# Side-chain choices in a minibinder for a Micrarchaeota MPN domain protein

Target sequence: MHEVYLHHNALQKAEKHFLKQAESRLEAMGLLSGQILSWKGQAYTVVNDYLTSENNATSVSVRFTRQAFSELAKQYHSSPRQIIIGWMHSHPGYGCFLSSTDLATQAKYFTEPFHVALVADPLKKEKGRMLLRAFKTTGPDSYRETSYAVIQKK

Starting binder: MTPEEELQALRVRSFHAIFKMAFDGLTEEQRRETYEEWLRFLREAGASEAFIQGFIDLVDEVFPELQ

Computed backbone of the complex, before any changes:
């Protein structure tokens, strides 16, 4: 049905973080943890959590502080059945797309076929929710939009 | 390979993203410090021997100078 299923709690964590940073006109980012599942031979991902640190880097590049990365590694370990399925970041006020910097980040760090890049614009809304798009890269300078749905527990 | 073995292999590969992002911006000295720090916290947290060895192998592959 959809390639990506995003738990509402993960989206809420991301939205809160993105809105806080947008107050200072800053982009924000975090890692997406979850699972790869299969339905009738078709693979899809479920995003269970949004992992970030309060000591976030201040640039569009994926740059947490050294301490922030150690915190992320500990968060990852504490969820032993989760994997990193991608990343998510914000474009406050300028819409959802992958920039050349975003494509370089994906190519360098998120090289598995199941890896997804979610981009949100926390200053724009669509159907009562933060504007959000999901992407997968299709080459070093190319990408496509992929489908997603927001889900809740039970 | 069993489903559990497949999951653990994926967990090691997925850790690659966190590891590589963290280490790319560091000097060689900082990489050595961070490597030792992460080995310590993984052992203290009770990470499996297979996961710890997987992390060691990833570091050897990407930053062989740290050995």
């Amino acid at each position: 049905m959809h390639e990506v299923y995003l738990h509402h709690n993960a989206l809420q964590k991301a939205e809160k973080h993105f809105l806080k940073q947008a107050e200072s006109r800053l982009e924000a980012m975090g890692l997406l943890s979850g699972q790869i599942l299969s339905w009738k031979g078709q693979a899809y991902t479920v995003v269970n959590d949004y992992l970030t640190s309060e000591n976030n880097a201040t640039s569009v590049s994926v740059r947490f502080t050294r301490q922030a990365f150690s915190e992320l590694a500990k968060q990852y370990h504490s969820s032993p059945r989760q994997i990193i399925i991608g990343w998510m970041h914000s474009h406050p006020g300028y819409g959802c797309f992958l920039s050349s910097t975003d494509l370089a980040t994906q190519a360098k760090y998120f090289t598995e076929p199941f890896h997804v890049a979610l981009v949100a614009d926390p200053l724009k809304k669509e159907k009562g929710r933060m504007l959000l798009r999901a992407f997968k890269t299709t080459g070093p300078d190319s990408y496509r939009e992929t489908s997603y749905a927001v889900i809740q527990k039970k | 390979m069993t489903p559990e073995e497949e999951l653990q292999a994926l967990r090691v590969r997925s850790f690659h993203a966190i590891f590589k992002m963290a280490f790319d911006g560091l000097t060689e000295e900082q990489r050595r410090e961070t490597y030792e720090e992460w080995l310590r916290f993984l052992r203290e947290a009770g990470a499996s021997e297979a996961f710890i060895q997987g992390f060691i192998d990833l570091v050897d592959e990407v930053f062989p100078e740290l050995q």

The target was an MPN domain-containing protein from unclassified Candidatus Micrarchaeota, possibly one domain of it. The 67-residue minibinder laid helix 1 across a largely hydrophobic site formed by the target's helical F69, A73, Y76 and Y109, strand residues L31, I83 and I84, and loop residues F110 and F114. Binder helix 2 met the target helix from R66 to K74, and salt bridges reached target R66, R81, K108 and E112.

All structures and binding effects here were computed, and would need experiments to confirm them. Each mutant was built on and compared with the current lead, initially the starting binder.

## Target F69 and the edges of the site

Binder A22, in helix 1, rested against target F69. With A22Y introduced, predicted affinity held steady. The tyrosine kept that contact and reached target F64, but binder S14, A17 and I18 each lost some packing, which may have cancelled the gain. As with any tie, the current lead stayed unchanged.

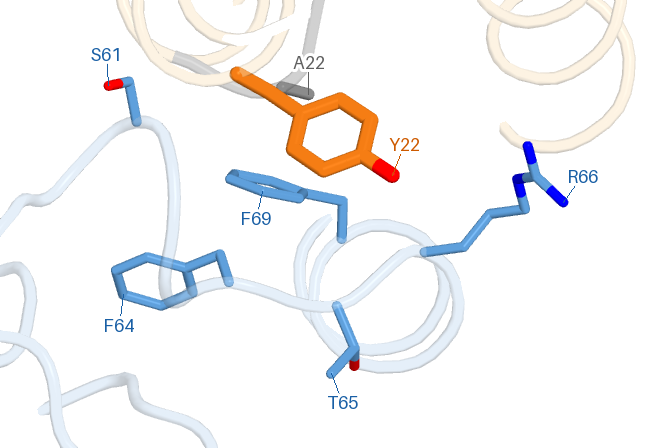
A22Y is shown near target F64 and F69, with the old side chain gray, the new one orange and target residues blue. Each close-up shows one of several predicted models, with close polar atoms joined by dashes; only those that persist from model to model count as bonds in the text.

Earlier in helix 1, L7 lay against target R81. With L7M, modelled binding weakened. Methionine only grazed target R81 and I83, suggesting that branched leucine filled this spot better than a more flexible chain.

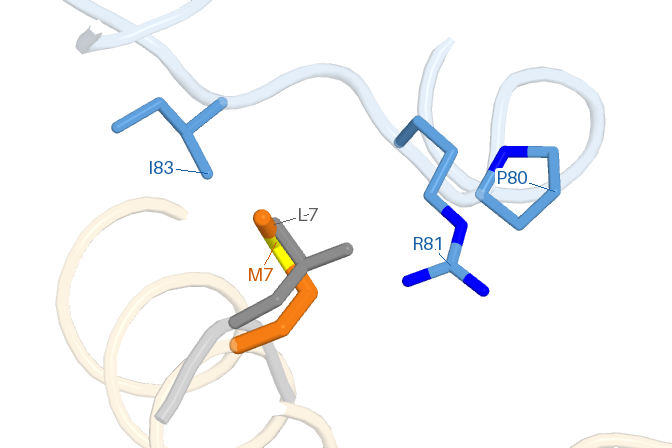
L7M is shown with target P80, R81 and I83.

A22F put a different ring in place of the alanine touching target F69. The binder bearing it was predicted to stick as well as the current lead. Phenylalanine contacted target F64, A68 and F69, while binder I18 lost target L72 and A73. Again, added bulk seemed to trade one patch of packing for another.

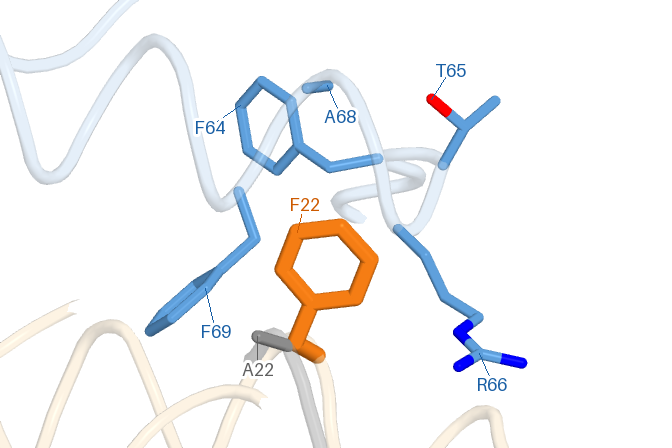
A22F is shown with target F64, A68 and F69.

E37, in binder helix 2, only brushed target S70. The E37Y variant was a worse predicted binder than the current lead. Tyrosine engaged S70 no more closely, and binder I18 lost contact with target A73 and Y76. The ring may have disturbed the central fit without contributing packing of its own.

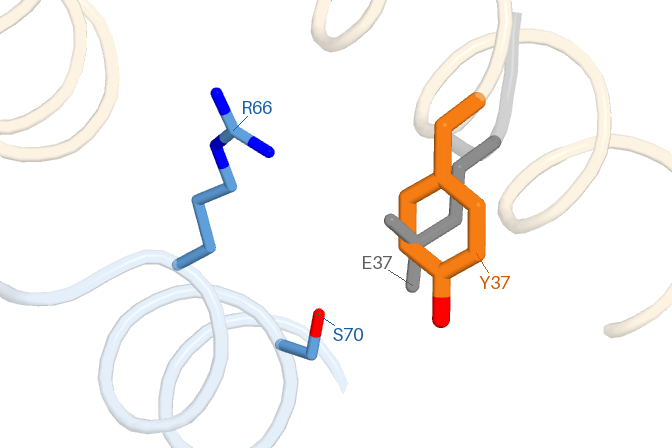
E37Y is shown with target R66 and S70.

## The central patch

Binder I18 reached from helix 1 into a cluster of target L31, L72, A73, Y76 and I84. With I18G introduced, computed affinity fell. Glycine retained only faint contact with target L31 and L72. Removing the side chain probably left a hydrophobic gap, and glycine also tends to destabilize helices.

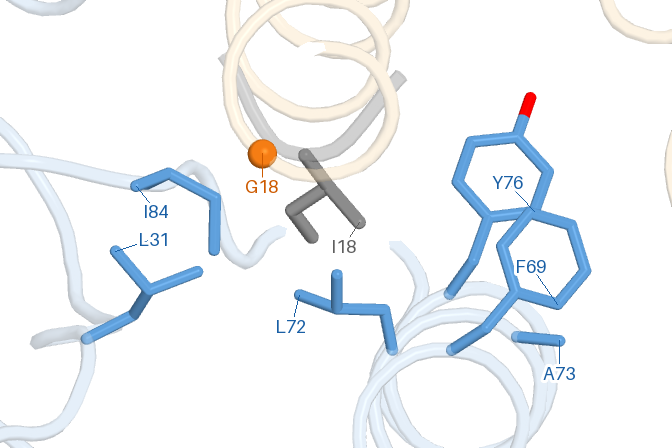
I18G is shown among target L31, L72, A73, Y76 and I84.

One turn earlier, S14 touched target I83 and hydrogen-bonded to the backbone of I84. With S14E, predicted binding held steady. Glutamate lay against target I83, I84 and F114 and hydrogen-bonded to H115, but also approached the negatively charged E112. Repulsion and the lost backbone bond may have offset the new contacts.

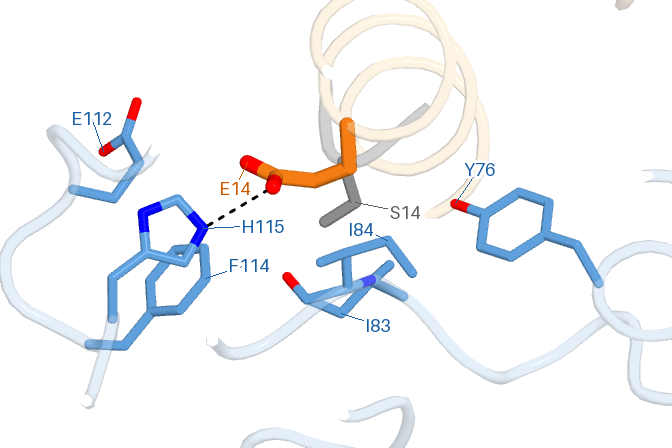
S14E is shown with target I83, I84, E112, F114 and H115.

W38, in binder helix 2, covered target F69, S70 and A73 and hydrogen-bonded to S70. The binder bearing W38N was expected to stick as well as the current lead. Asparagine kept only the F69 contact, but binder F15, I18 and F19 also settled against that ring, perhaps compensating for the missing tryptophan.

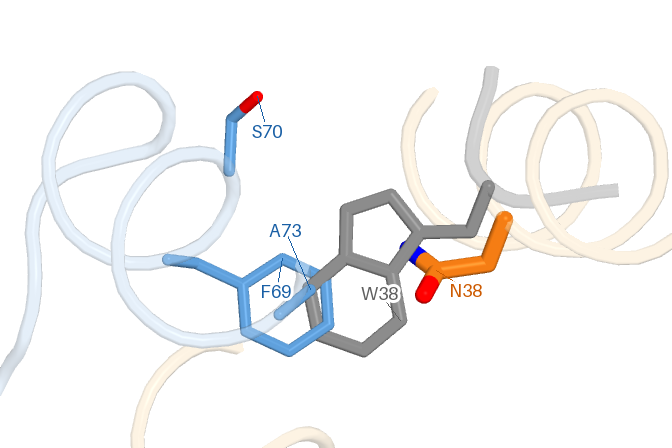
W38N is shown with target F69, S70 and A73.

## The binder's loops

D24, in the loop after helix 1, formed a salt bridge with target K108 and both touched and hydrogen-bonded to Y109. The D24N variant was a better predicted binder than the current lead, and replaced it. Asparagine hydrogen-bonded to both target residues, while binder R11 gained a bond to the backbone of target H77 and lost one to P80. A neutral amide, able to donate and accept hydrogen bonds, may have suited this spot better than a charge.

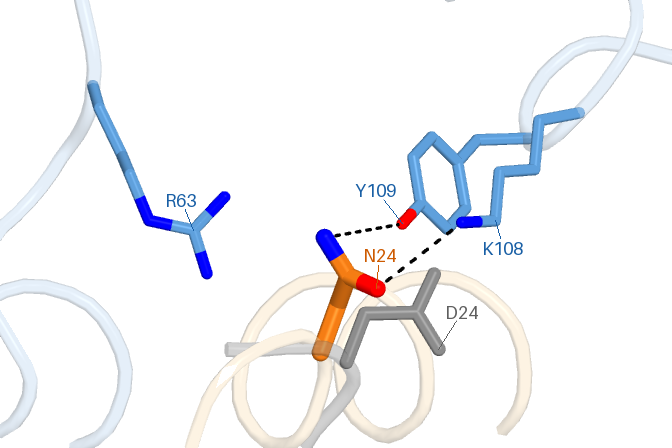
D24N is shown with target R63, K108 and Y109.

N24S shortened the new side chain that linked target K108 and Y109. With this edit introduced, predicted affinity fell sharply. Serine kept only the Y109 bond, probably because it was too short to reach both partners. Being neutral was evidently not enough, although one lost bond hardly explained so large a drop.

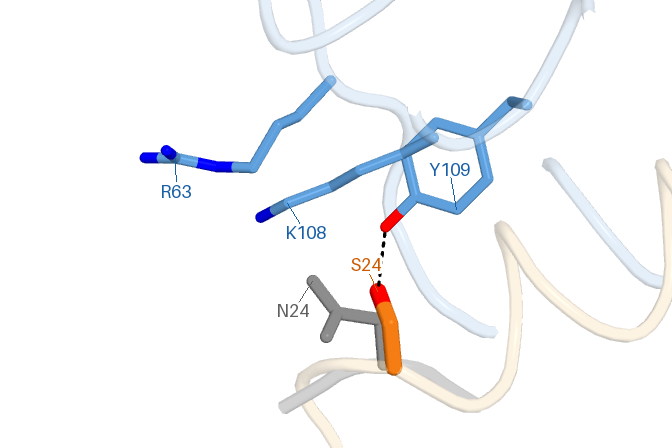
N24S is shown with target R63, K108 and Y109.

A47, in the loop after helix 2, made only glancing contact with target H77. With A47K, modelled binding improved, and the edit joined D24N in the current lead. Both the lysine and binder F41 now leaned on H77, and binder K20 bonded to the backbone of target K108. The new lysine formed no salt bridge, so its long aliphatic stem may have mattered more than its charge.

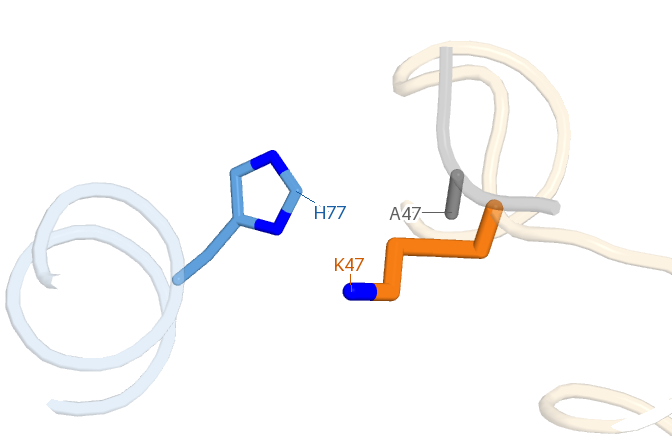
A47K is shown beside target H77.

## The middle of helix 1

In the current lead, S14 touched target Y76, I83 and I84 and still bonded to the I84 backbone. The binder bearing S14G was predicted to stick about equally well. Glycine merely skimmed Y76 and I84, suggesting that serine's hydrogen bond was dispensable or that shifts elsewhere made up for it.

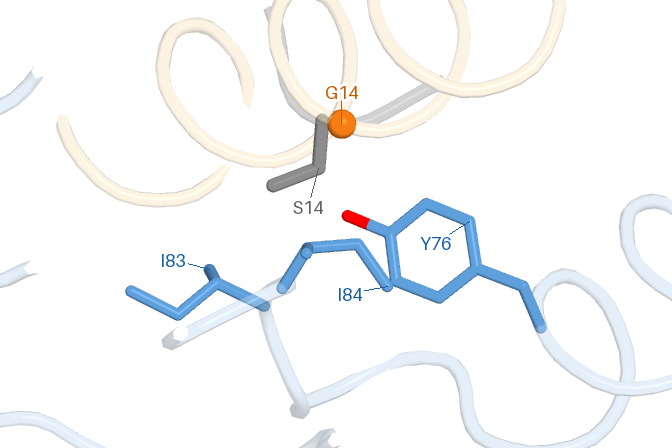
S14G is shown with target Y76, I83 and I84.

Binder A17 scarcely reached target Y109 and had lost its original contact with F110. The A17L variant was a better binder in the predictions and became the current lead, retaining D24N and A47K. Leucine nestled against both aromatic rings, probably filling hydrophobic space that alanine had left open.

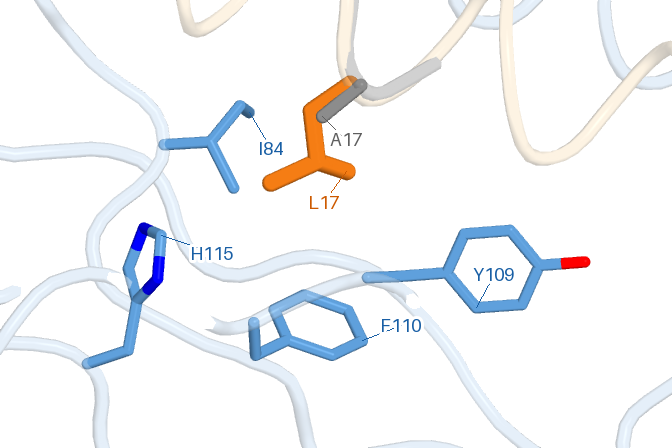
A17L is shown with target I84, Y109, F110 and H115.

## Target arginines R81 and R66

Near the binder's N terminus, E4 formed a salt bridge with target R81. With E4K introduced, computed affinity held steady. Lysine found no lasting partner, and binder L7 also slipped off R81. The salt bridge may have been worth little, as is common for ion pairs exposed to water.

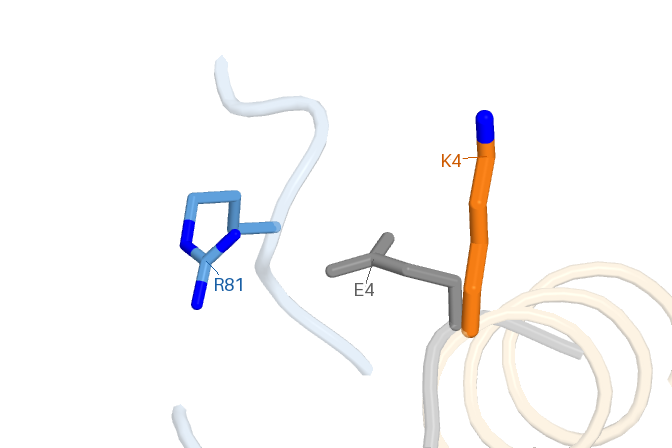
E4K is shown beside target R81.

Q30, in binder helix 2, sat just within reach of target R66. With Q30E, predicted binding was essentially unchanged. Glutamate's contact remained marginal, so the opposite charges were apparently not placed well enough to form a salt bridge.

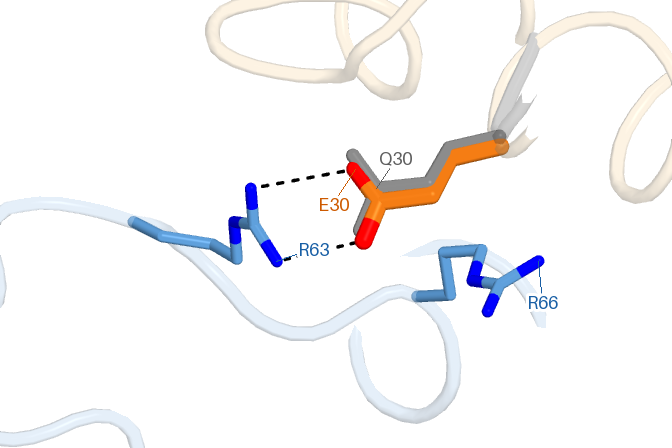
Q30E is shown with target R63 and R66.

## The target's aromatic patch and its rim

A22F came up again, now on the lead carrying three edits, where alanine still touched target F69. The binder bearing it was predicted to stick far worse than the current lead. This time the ring reached target L31 and L72 as well as F64 and F69, while binder F15 lost target Y76 and binder M21 lost target F69. It may have wedged into the core and displaced its neighbors. An edit tolerated in one background can be costly in another.

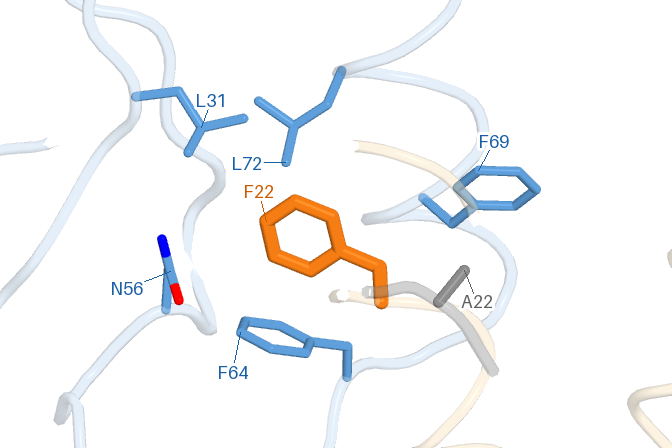
A22F is shown among target L31, F64, F69 and L72.

Next door in helix 1, M21 spanned target F69, Y109 and F110. The M21K variant was a worse modelled binder than the current lead. Lysine kept the first two contacts but lost F110, and probably paid a penalty for bringing a charge into nonpolar surroundings.

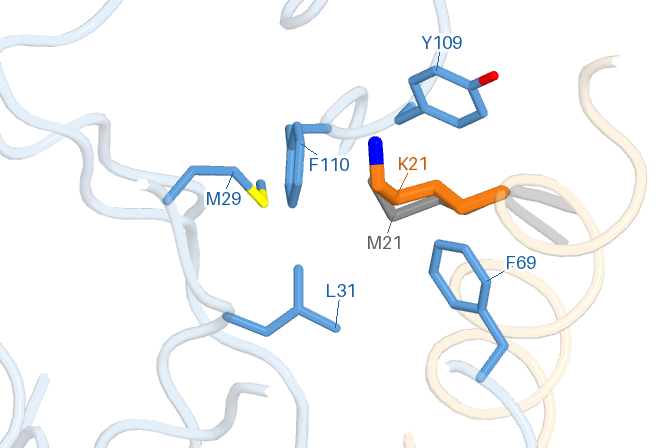
M21K is shown with target M29, L31, F69, Y109 and F110.

By this stage, binder E37 had formed a salt bridge with target R66. With E37A introduced, predicted affinity held steady. Alanine made no persistent contact, and R66 lost its hydrogen bond to binder T34 while gaining packing from binder Q30. This suggested that E37Y had suffered from adding a ring more than from losing a charge.

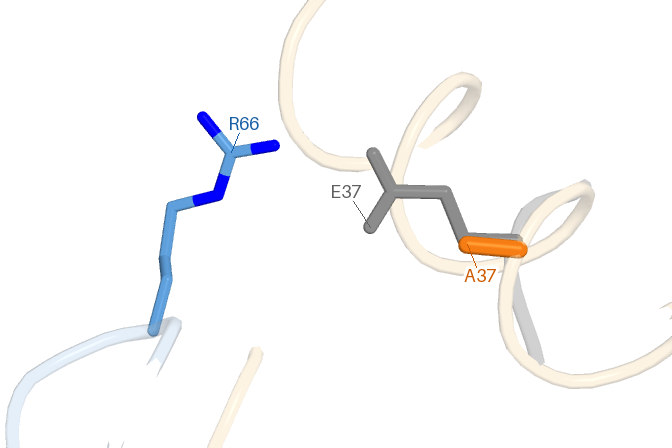
E37A is shown beside target R66.

Binder L17 lay against target Y109 and F110. With L17H, computed binding weakened greatly. Histidine left both rings, contacting target E112 and H115 and hydrogen-bonding to E112. Those polar contacts apparently could not replace the hydrophobic packing, consistent with leucine also outperforming alanine.

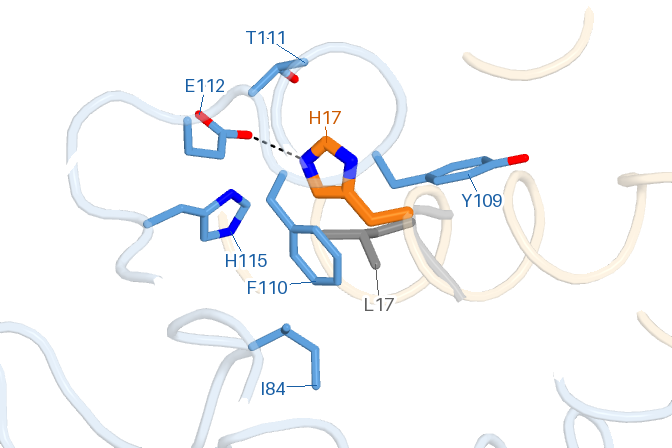
L17H is shown with target Y109, F110, E112 and H115.

## The whole interface

The best design overall carried A17L, D24N and A47K. It was predicted to bind far better than the starting binder, with a confidently modelled interface.

Final binder: MTPEEELQALRVRSFHLIFKMAFNGLTEEQRRETYEEWLRFLREAGKSEAFIQGFIDLVDEVFPELQ

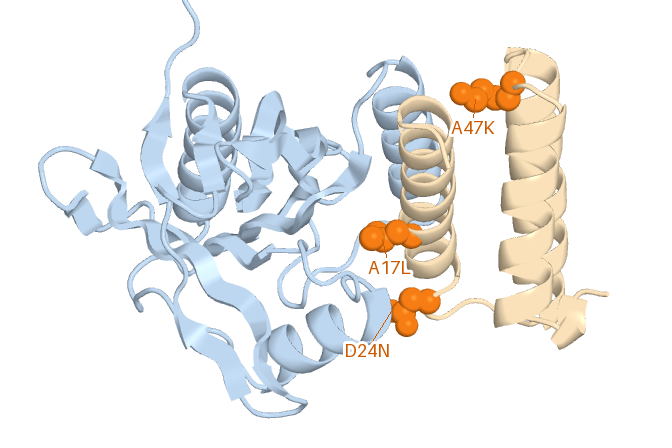
The final complex is shown with the target pale blue, the binder pale orange and the side chains that differ from the start as orange spheres.

The predictions favored a hydrophobic ridge on binder helix 1: L17 against target Y109 and F110, I18 against target L31, Y76 and I84, and M21 across target F69, Y109 and F110. They also preferred leucine to methionine at binder position 7, and lysine to alanine at position 47, beside target H77. At binder position 24, asparagine beat aspartate and serine, although its hydrogen bonds did not persist in the final model, leaving its role uncertain.

Binder positions 4, 14, 30 and 38 tolerated the edits tried, and neither the E4 nor the E37 salt bridge appeared essential. The predictions argued against stripping the side chain from 18, putting histidine at 17 or lysine at 21, and adding a ring at 37 or, in the final background, at 22. Above all, they favored medium-sized nonpolar side chains on the target's aromatic patch, with a small residue at binder position 22 to leave them room.